Editing a nanobody against a dinitrogenase cofactor biosynthesis protein

The target was a dinitrogenase iron-molybdenum cofactor biosynthesis domain-containing protein.

Target sequence: MKIAVTAAGNDLDSQVDPRFGRCQQFIIIDSETNDIQVLKNPNAGLSGGAGVQTAQLLADKKIDVVLTGNVGPNAIRTLNAAGIKVYTGIQGTVGDSVNMFKEGKLTEASQPTVDSHFGMGRGGRGRNNKF

Starting nanobody, numbered sequentially along the chain: QVQLQESGGGLVQAGGSLRLSCAVSGSFSSIDTMDWYRQAPGKQRELVASLTSEGITNYADSVKGRFTITRDNAKNTVYLQMNSLKPEDTAVYYCHALIKLDPDSDLLNQYWGQGTQVTVSS

Computed backbone of the complex, before any changes:
Amino acid sequence: MKIAVTAAGNDLDSQVDPRFGRCQQFIIIDSETNDIQVLKNPNAGLSGGAGVQTAQLLADKKIDVVLTGNVGPNAIRTLNAAGIKVYTGIQGTVGDSVNMFKEGKLTEASQPTVDSHFGMGRGGRGRNNKF
Amino acid sequence: QVQLQESGGGLVQAGGSLRLSCAVSGSFSSIDTMDWYRQAPGKQRELVASLTSEGITNYADSVKGRFTITRDNAKNTVYLQMNSLKPEDTAVYYCHALIKLDPDSDLLNQYWGQGTQVTVSS
């Protein structure tokens, strides 16, 4: 599978960039081969829509998983519609985040609720402390 | 295969100057970015200077005004001119490049040189 991590630098020792739509770049790891590539983010300077455009970019690169700090609801919706799993609140190094993901120590981000039941909790989200 | 070869390191007195070179060889479509990193003993590797194919430069605060990165695209070579050297600049300097192998892809592969020692004596 292909794992994309928002990154402040070019290698596994780089810090995770907390921004999704406006991060400078992604480090893309192939979990089967351990090959590492860099994808510069052309959307980092957009005045608006950076999250959705960045989500579409990752869909076009056939990314399976995103590890990042923060992501807006429209971007999460776009990522989920493309079949991309999103993990948020990630801190530390790119390498550590990938290891935590492979060990099942990360919890997938909730999908934004778009139904008319404001405040009713989230349809696809469980109340587990792990995953 | 792509290879990066550094040269120009050595021993110099404080206040002196050195020029590092890094040549890229092998089979590739284009070079997106060429950089210099350094790692002092017991410290994390840090970015020193960066130069994109569009000519955009970035420098670590500790070297601004003293170091200059340039590239010769015809030779696929990047240079780091290091002036007013200080003992704190003592490190192994690594050349790094982001390289596009496939002209039809915007994915970049990264390559590192083996490093060259720079030692600045008091």

Every structure and binding outcome described here was computed, not measured.

The first mutant changed binder leucine 98 to phenylalanine and leucine 107 to asparagine, both in CDR3, the third binding loop. Leu98 had rested against target Asn10 and Val38, and Leu107 against target Gln37 and Leu39. With these edits in place, the nanobody was predicted to bind far worse than the parent sequence, the best design so far. It could not be placed reliably on the target, so crowding at 98 and lost hydrophobic contact at 107 were only possible explanations.

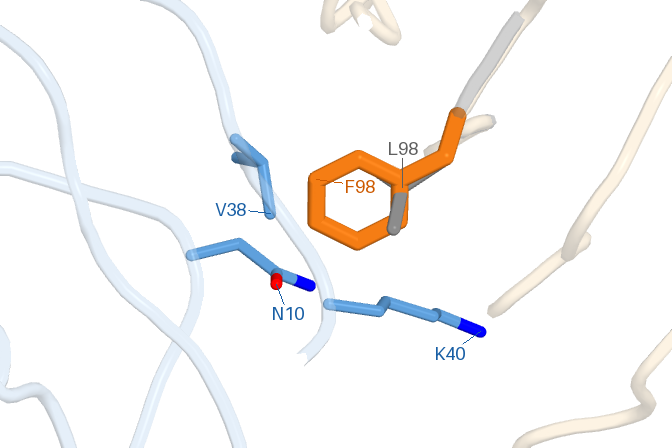
Leucine 98 to phenylalanine is overlaid on the parent pose near target Asn10, Val38 and Lys40, with the old side chain gray, the new one orange and target residues blue. The close-ups each come from a single predicted structure, whose polar contacts are dashed; the text follows the consensus of the predictions, so the two can differ.

The next mutant changed leucine 107 to methionine and asparagine 109 to valine. Leu107 had covered target Gln37 and Leu39, while Asn109 had only grazed Gln37. Once edited, the binder was expected to grip more loosely than the parent sequence. Its contacts were uncertain, but flexible methionine may have fitted the target strand less well than branched leucine.

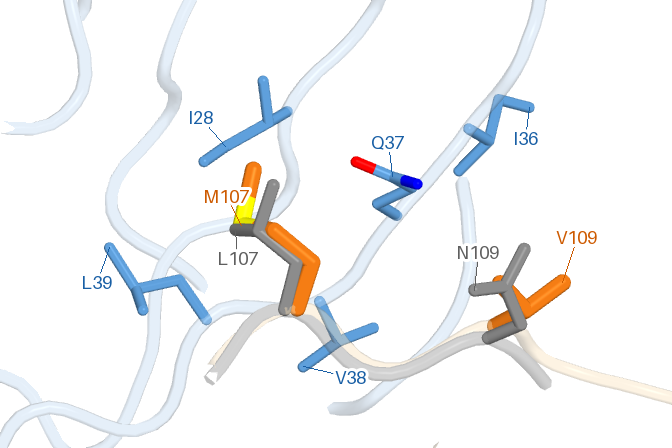
Leucine 107 to methionine and asparagine 109 to valine appear with target Ile28 and Ile36 through Leu39.

The same positions beside target Gln37 were then edited differently, leucine 107 to valine and asparagine 109 to isoleucine. This mutant showed greatly reduced predicted binding. No dependable structure emerged, though valine, being shorter than leucine, might have failed to reach target Leu39.

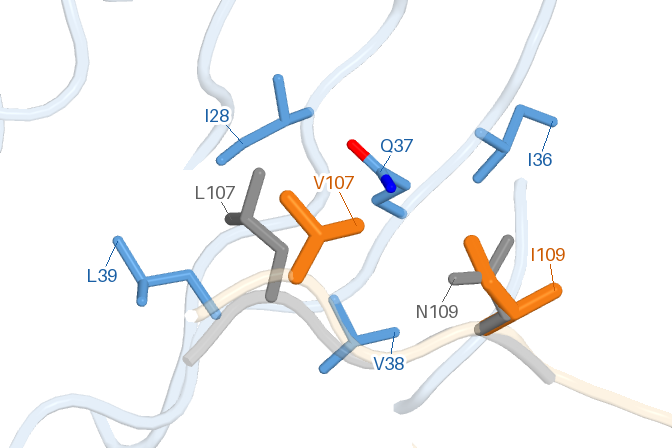
Leucine 107 to valine and asparagine 109 to isoleucine are overlaid on the parent pose near target Ile28 and Ile36 through Leu39.

Another mutant combined histidine 96 to tyrosine, leucine 98 to phenylalanine and leucine 107 to alanine. His96, at the base of CDR3, had shared target Asn10 with Leu98, while Leu107 had met target Gln37 and Leu39. With all three in place, predicted binding was far worse. The geometry was unresolved, but two larger rings could have crowded one patch while alanine left the other uncovered.

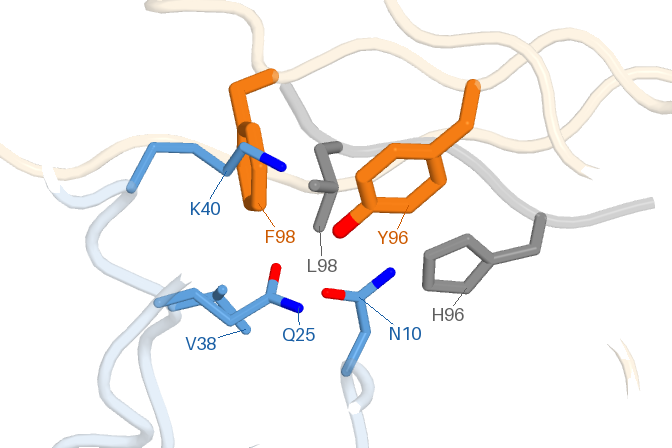
Leucine 98 to phenylalanine and histidine 96 to tyrosine appear with target Asn10, Gln25, Val38 and Lys40.

Next came leucine 98 to proline, leucine 107 to valine and asparagine 109 to serine, at positions that had faced target Asn10 and the strand from Gln37 to Leu39. Once these edits were made, the expected grip was far looser. No new contacts could be trusted. All three side chains shrank, and proline may also have distorted the binder's backbone.

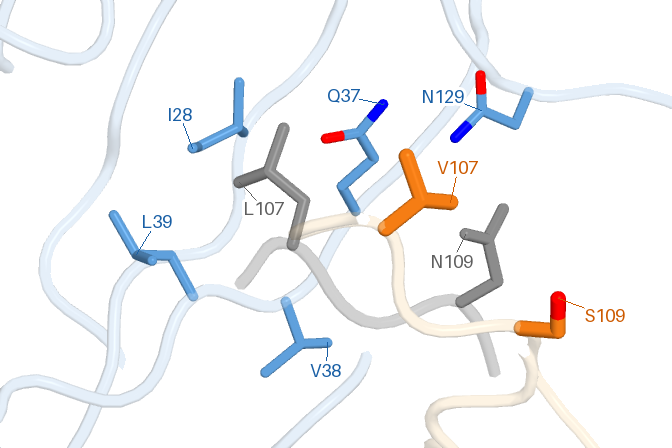
Leucine 107 to valine and asparagine 109 to serine appear with target Ile28, Gln37, Val38, Leu39 and Asn129.

The following mutant changed aspartate 32 to glutamate and threonine 33 to serine in CDR1, along with leucine 108 to phenylalanine in CDR3. The old residues had met target Lys40 through a salt bridge, a hydrogen bond and packing, respectively. Leu108 had also lain against target Val38, their backbones hydrogen bonded. The mutant showed reduced predicted binding. Its placement was uncertain, but since each edit kept the residue's general chemistry, size and shape probably mattered.

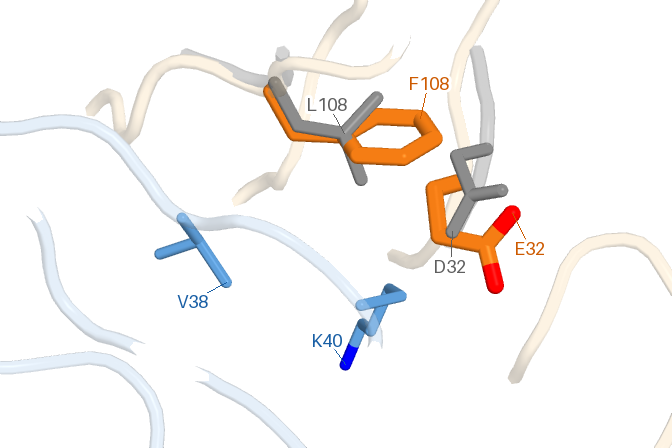
Leucine 108 to phenylalanine and aspartate 32 to glutamate appear with target Val38 and Lys40.

Serine 29 to aspartate altered a CDR1 residue that had made no consistent contact with the target. With this edit in place, the nanobody was predicted to bind about the same, and the starting design remained the parent sequence. Asp29 found no steady partner either, which probably explained the tolerance. Binder Thr33 lost its hydrogen bond to target Lys40, and binder His96 its packing against target Asn10, suggesting that neither contact was essential.

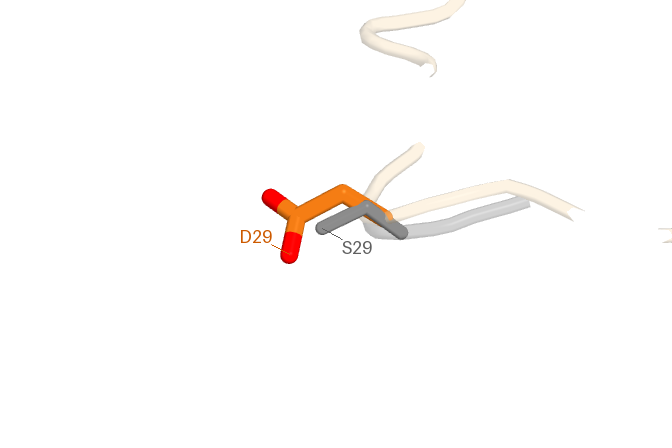
Serine 29 to aspartate is shown with no target residue near enough to draw.

Glutamine 110 to alanine shortened a CDR3 residue that had leaned on target Asn10 and hydrogen bonded to its backbone. Once this edit was made, the binder was expected to grip far more tightly, and the mutant became the parent sequence. Ala110 sat against target Ile36, and their backbones formed a hydrogen bond. Binder framework residue Tyr37 gained packing and a hydrogen bond with target Asp11, and binder Asp106 settled against target Leu39, although binder Thr33 lost its bond to target Lys40. Removing the long polar side chain probably let CDR3 pair more fully with the target strand.

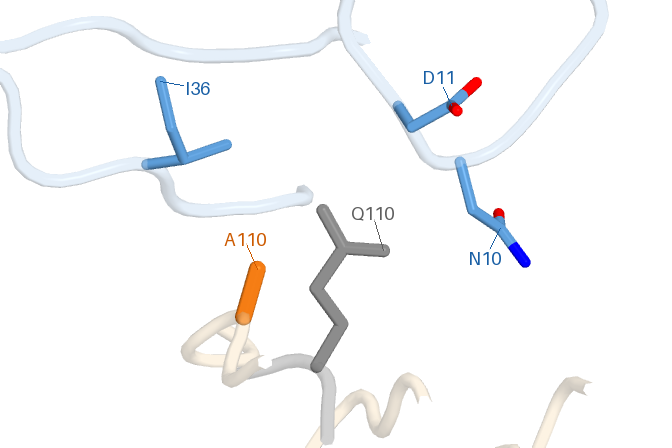
Glutamine 110 to alanine appears with target Asn10, Asp11 and Ile36.

Leucine 107 to histidine then replaced the side chain lying over target Gln37 and Leu39. This mutant showed greatly reduced predicted binding. It gave no reliable complex, but the single edit isolated the importance of Leu107. A flat, more polar ring probably suited this surface less well than leucine's branched hydrocarbon.

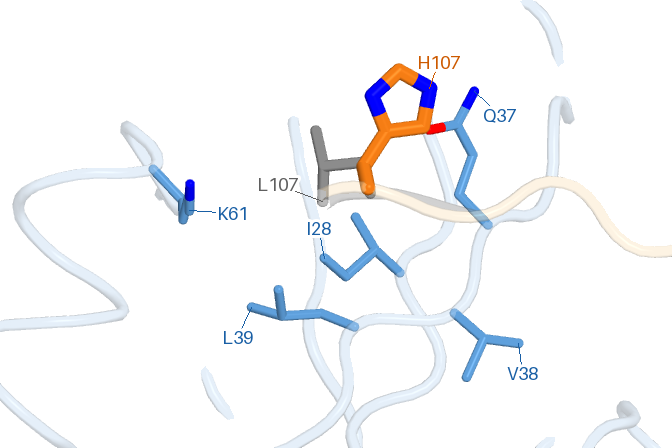
Leucine 107 to histidine appears with target Ile28, Gln37, Val38, Leu39 and Lys61.

Leucine 98 to arginine was paired with leucine 107 to phenylalanine. The first leucine had touched target Asn10 and Val38, and the second target Gln37 and Leu39. With both edits in place, computed binding was far worse. No arrangement was convincing, though burying a charge beside target Val38 could have been costly, as could the added bulk at 107.

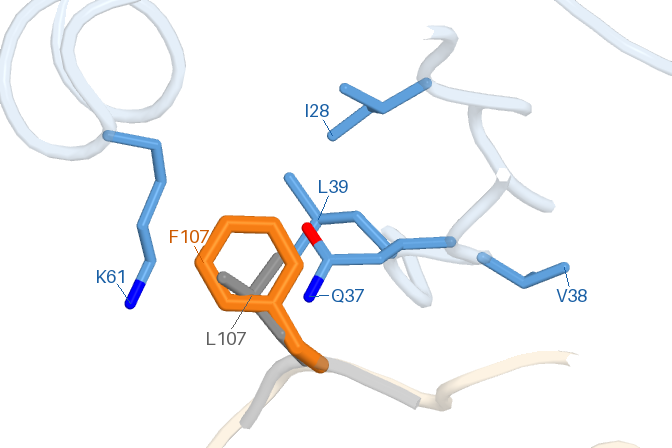
Leucine 107 to phenylalanine appears with target Ile28, Gln37, Val38, Leu39 and Lys61.

Leucine 98 to serine changed only the residue resting on target Asn10 and Val38. Once it was made, the binder was expected to hold the target far more loosely than the parent sequence did. Serine's contacts could not be established, but so small and polar a side chain probably could not replace leucine's hydrophobic packing.

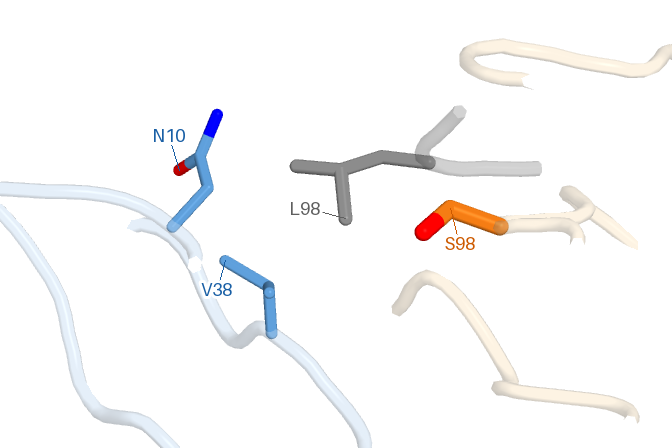
Leucine 98 to serine appears with target Asn10 and Val38.

The next mutant carried threonine 33 to tyrosine, leucine 98 to methionine and alanine 110 to glycine. On the target, Thr33 had brushed Asn10, Leu98 had contacted Asn10 and Val38, and Ala110 had paired with Ile36. The mutant showed sharply reduced predicted binding. Without a trustworthy structure, no one edit could be blamed, although glycine's flexibility might have loosened the strand pairing.

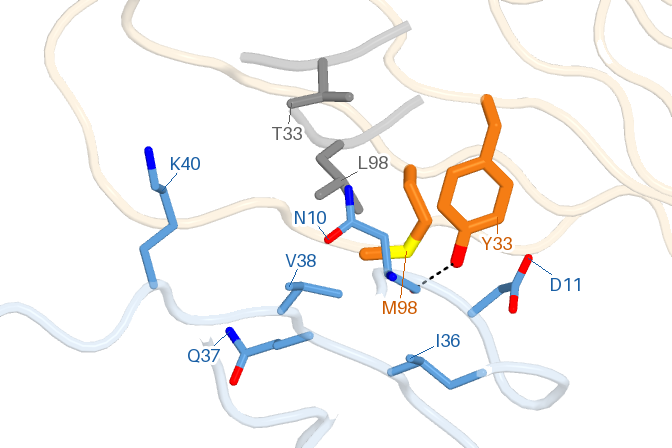
Leucine 98 to methionine and threonine 33 to tyrosine appear with target residues including Asn10, Asp11, Val38 and Lys40.

Aspartate 32 to glycine, leucine 98 to aspartate and leucine 108 to isoleucine followed. Asp32 had formed a salt bridge with target Lys40, and both leucines had touched target Val38. With these edits in place, the nanobody was predicted to bind far worse. Its position was uncertain, but glycine could not supply the salt bridge, and aspartate probably fitted poorly against a nonpolar valine.

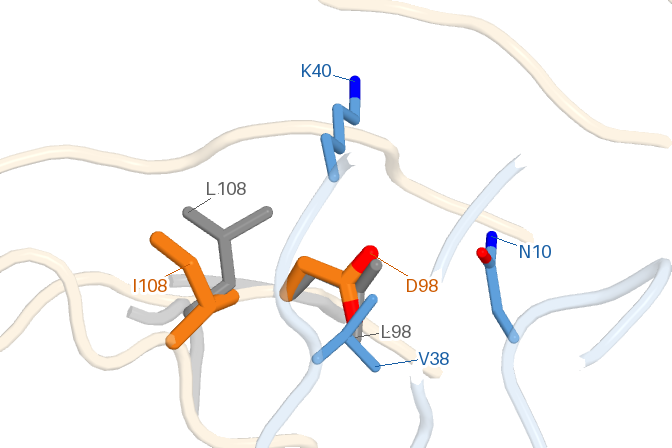
Leucine 108 to isoleucine and leucine 98 to aspartate are overlaid on the parent pose near target Asn10, Val38 and Lys40.

Histidine 96 to arginine came with alanine 110 to proline. His96 had by now only skimmed target Asn10, while Ala110 had held target Ile36 through packing and a backbone hydrogen bond. Once the edits were made, the expected grip was tighter, and this mutant became the parent sequence. Arg96 lay against target Asn10 and hydrogen bonded to its backbone. Pro110 kept the packing on target Ile36 but, having no amide hydrogen, lost the bond. Arginine's longer reach may have outweighed that loss, although neither edit was tested alone.

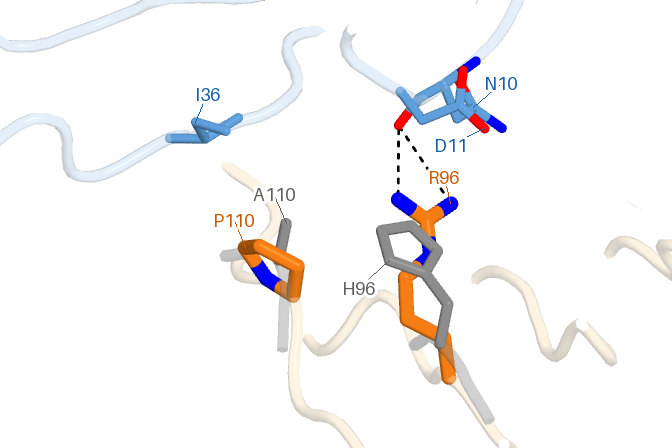
Histidine 96 to arginine and alanine 110 to proline appear with target Asn10, Asp11 and Ile36.

Another mutant combined serine 29 to aspartate, threonine 33 to isoleucine and proline 110 to methionine. Ser29 had lacked a steady partner, Thr33 had lightly touched target Asn10 and Lys40, and Pro110 had rested on target Ile36. The mutant showed improved predicted binding and became the parent sequence. Met110 packed against target Ile36 and restored the backbone hydrogen bond. Asp29 still had no steady contact, Ile33 only grazed target Asn10, and binder Leu108 lost its packing against target Lys40. Renewed strand pairing was a likely reason for the gain, though the three contributions were not separated.

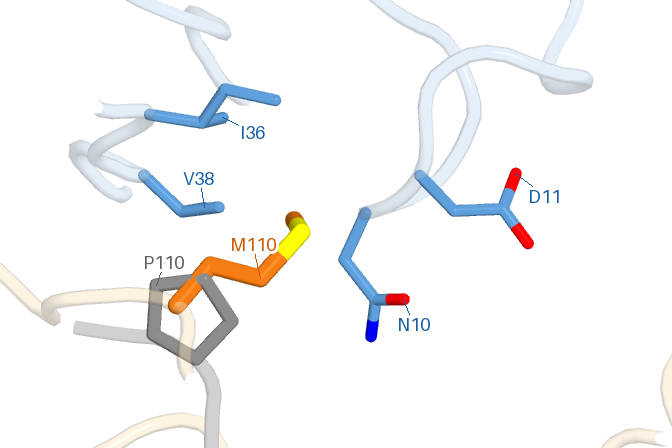
Proline 110 to methionine appears with target Asn10, Asp11, Ile36 and Val38.

Leucine 98 to glutamine put an amide where leucine had met target Asn10 and Val38. With this edit in place, modelled binding was far worse. Gln98 still reached target Val38 but no longer packed against Asn10, and binder Arg96 lost a hydrogen bond to that same asparagine. Leucine's nonpolar, branched shape seemed to span the target's loop and strand in a way that neither glutamine nor serine could.

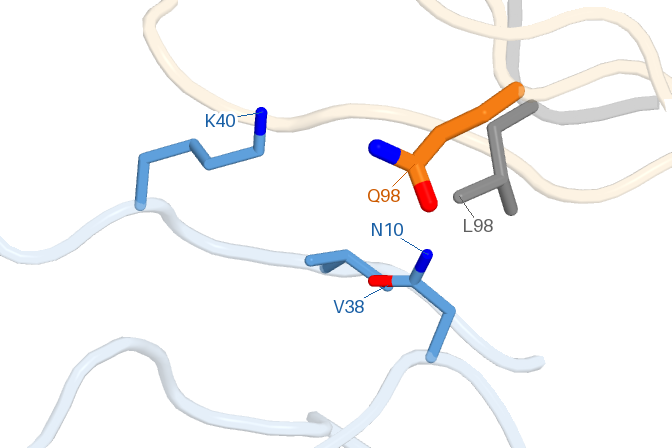
Leucine 98 to glutamine appears with target Asn10, Val38 and Lys40.

Aspartate 106 to asparagine was combined with leucine 107 to phenylalanine and methionine 110 to tyrosine. Asp106 had touched target Leu39 and formed a salt bridge with Lys61 on a target helix. Leu107 had covered target Gln37 and Leu39, and Met110 had paired with target Ile36. Once edited, the binder was expected to grip far more loosely than the parent sequence.

Asn106 traded the old contacts for a backbone hydrogen bond with target Lys40, and Phe107 additionally reached target Ile28 and Lys61. Tyr110 left target Ile36 for Asn10 and Val38. Binder Arg96 gained a salt bridge to target Asp11 but lost its hydrogen bonds to Asn10. The new contacts apparently did not repay the loss of those bonds, the Lys61 salt bridge and the Ile36 pairing.

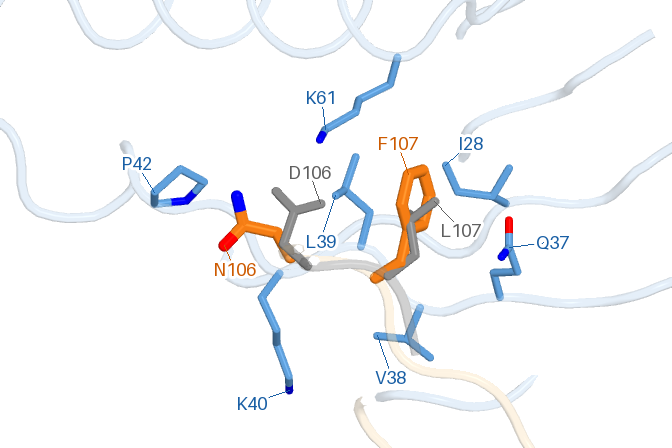
Leucine 107 to phenylalanine and aspartate 106 to asparagine appear with target residues including Ile28, Gln37, Leu39, Lys40 and Lys61.

The best design overall carried serine 29 to aspartate, threonine 33 to isoleucine, histidine 96 to arginine and glutamine 110 to methionine. It was predicted to bind far better than the starting nanobody, and its interface was modelled with confidence.

Final sequence: QVQLQESGGGLVQAGGSLRLSCAVSGSFDSIDIMDWYRQAPGKQRELVASLTSEGITNYADSVKGRFTITRDNAKNTVYLQMNSLKPEDTAVYYCRALIKLDPDSDLLNMYWGQGTQVTVSS

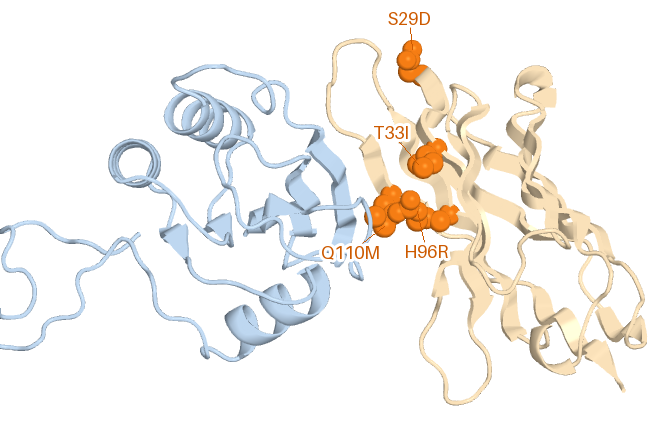
The whole final complex shows the target in pale blue and the binder in pale orange, with side chains that differ from the start as orange spheres.

The predictions favored a binder whose CDR3 ran along the target strand, with backbone hydrogen bonds from binder Leu108 to target Val38 and from binder position 110 to target Ile36. Alanine or methionine at 110 allowed that pairing, whereas glutamine and tyrosine sat against target Asn10. Leucine was preferred at binder position 98, against target Asn10 and Val38, and at 107, against target Gln37 and Leu39.

Around this core, the favored design had acidic residues at binder positions 32 and 106 facing target Lys40 and Lys61. Binder Arg96, Tyr37 and Asn109 hydrogen bonded to target Asn10, Asp11 and Gln37, respectively, while binder positions 29 and 33 made little contact. The predictions argued against trading these interactions for extra aromatic bulk, and most clearly against polar replacements for binder Leu98 or Leu107. Every mutant that altered either leucine, alone or alongside other edits, had weaker predicted binding.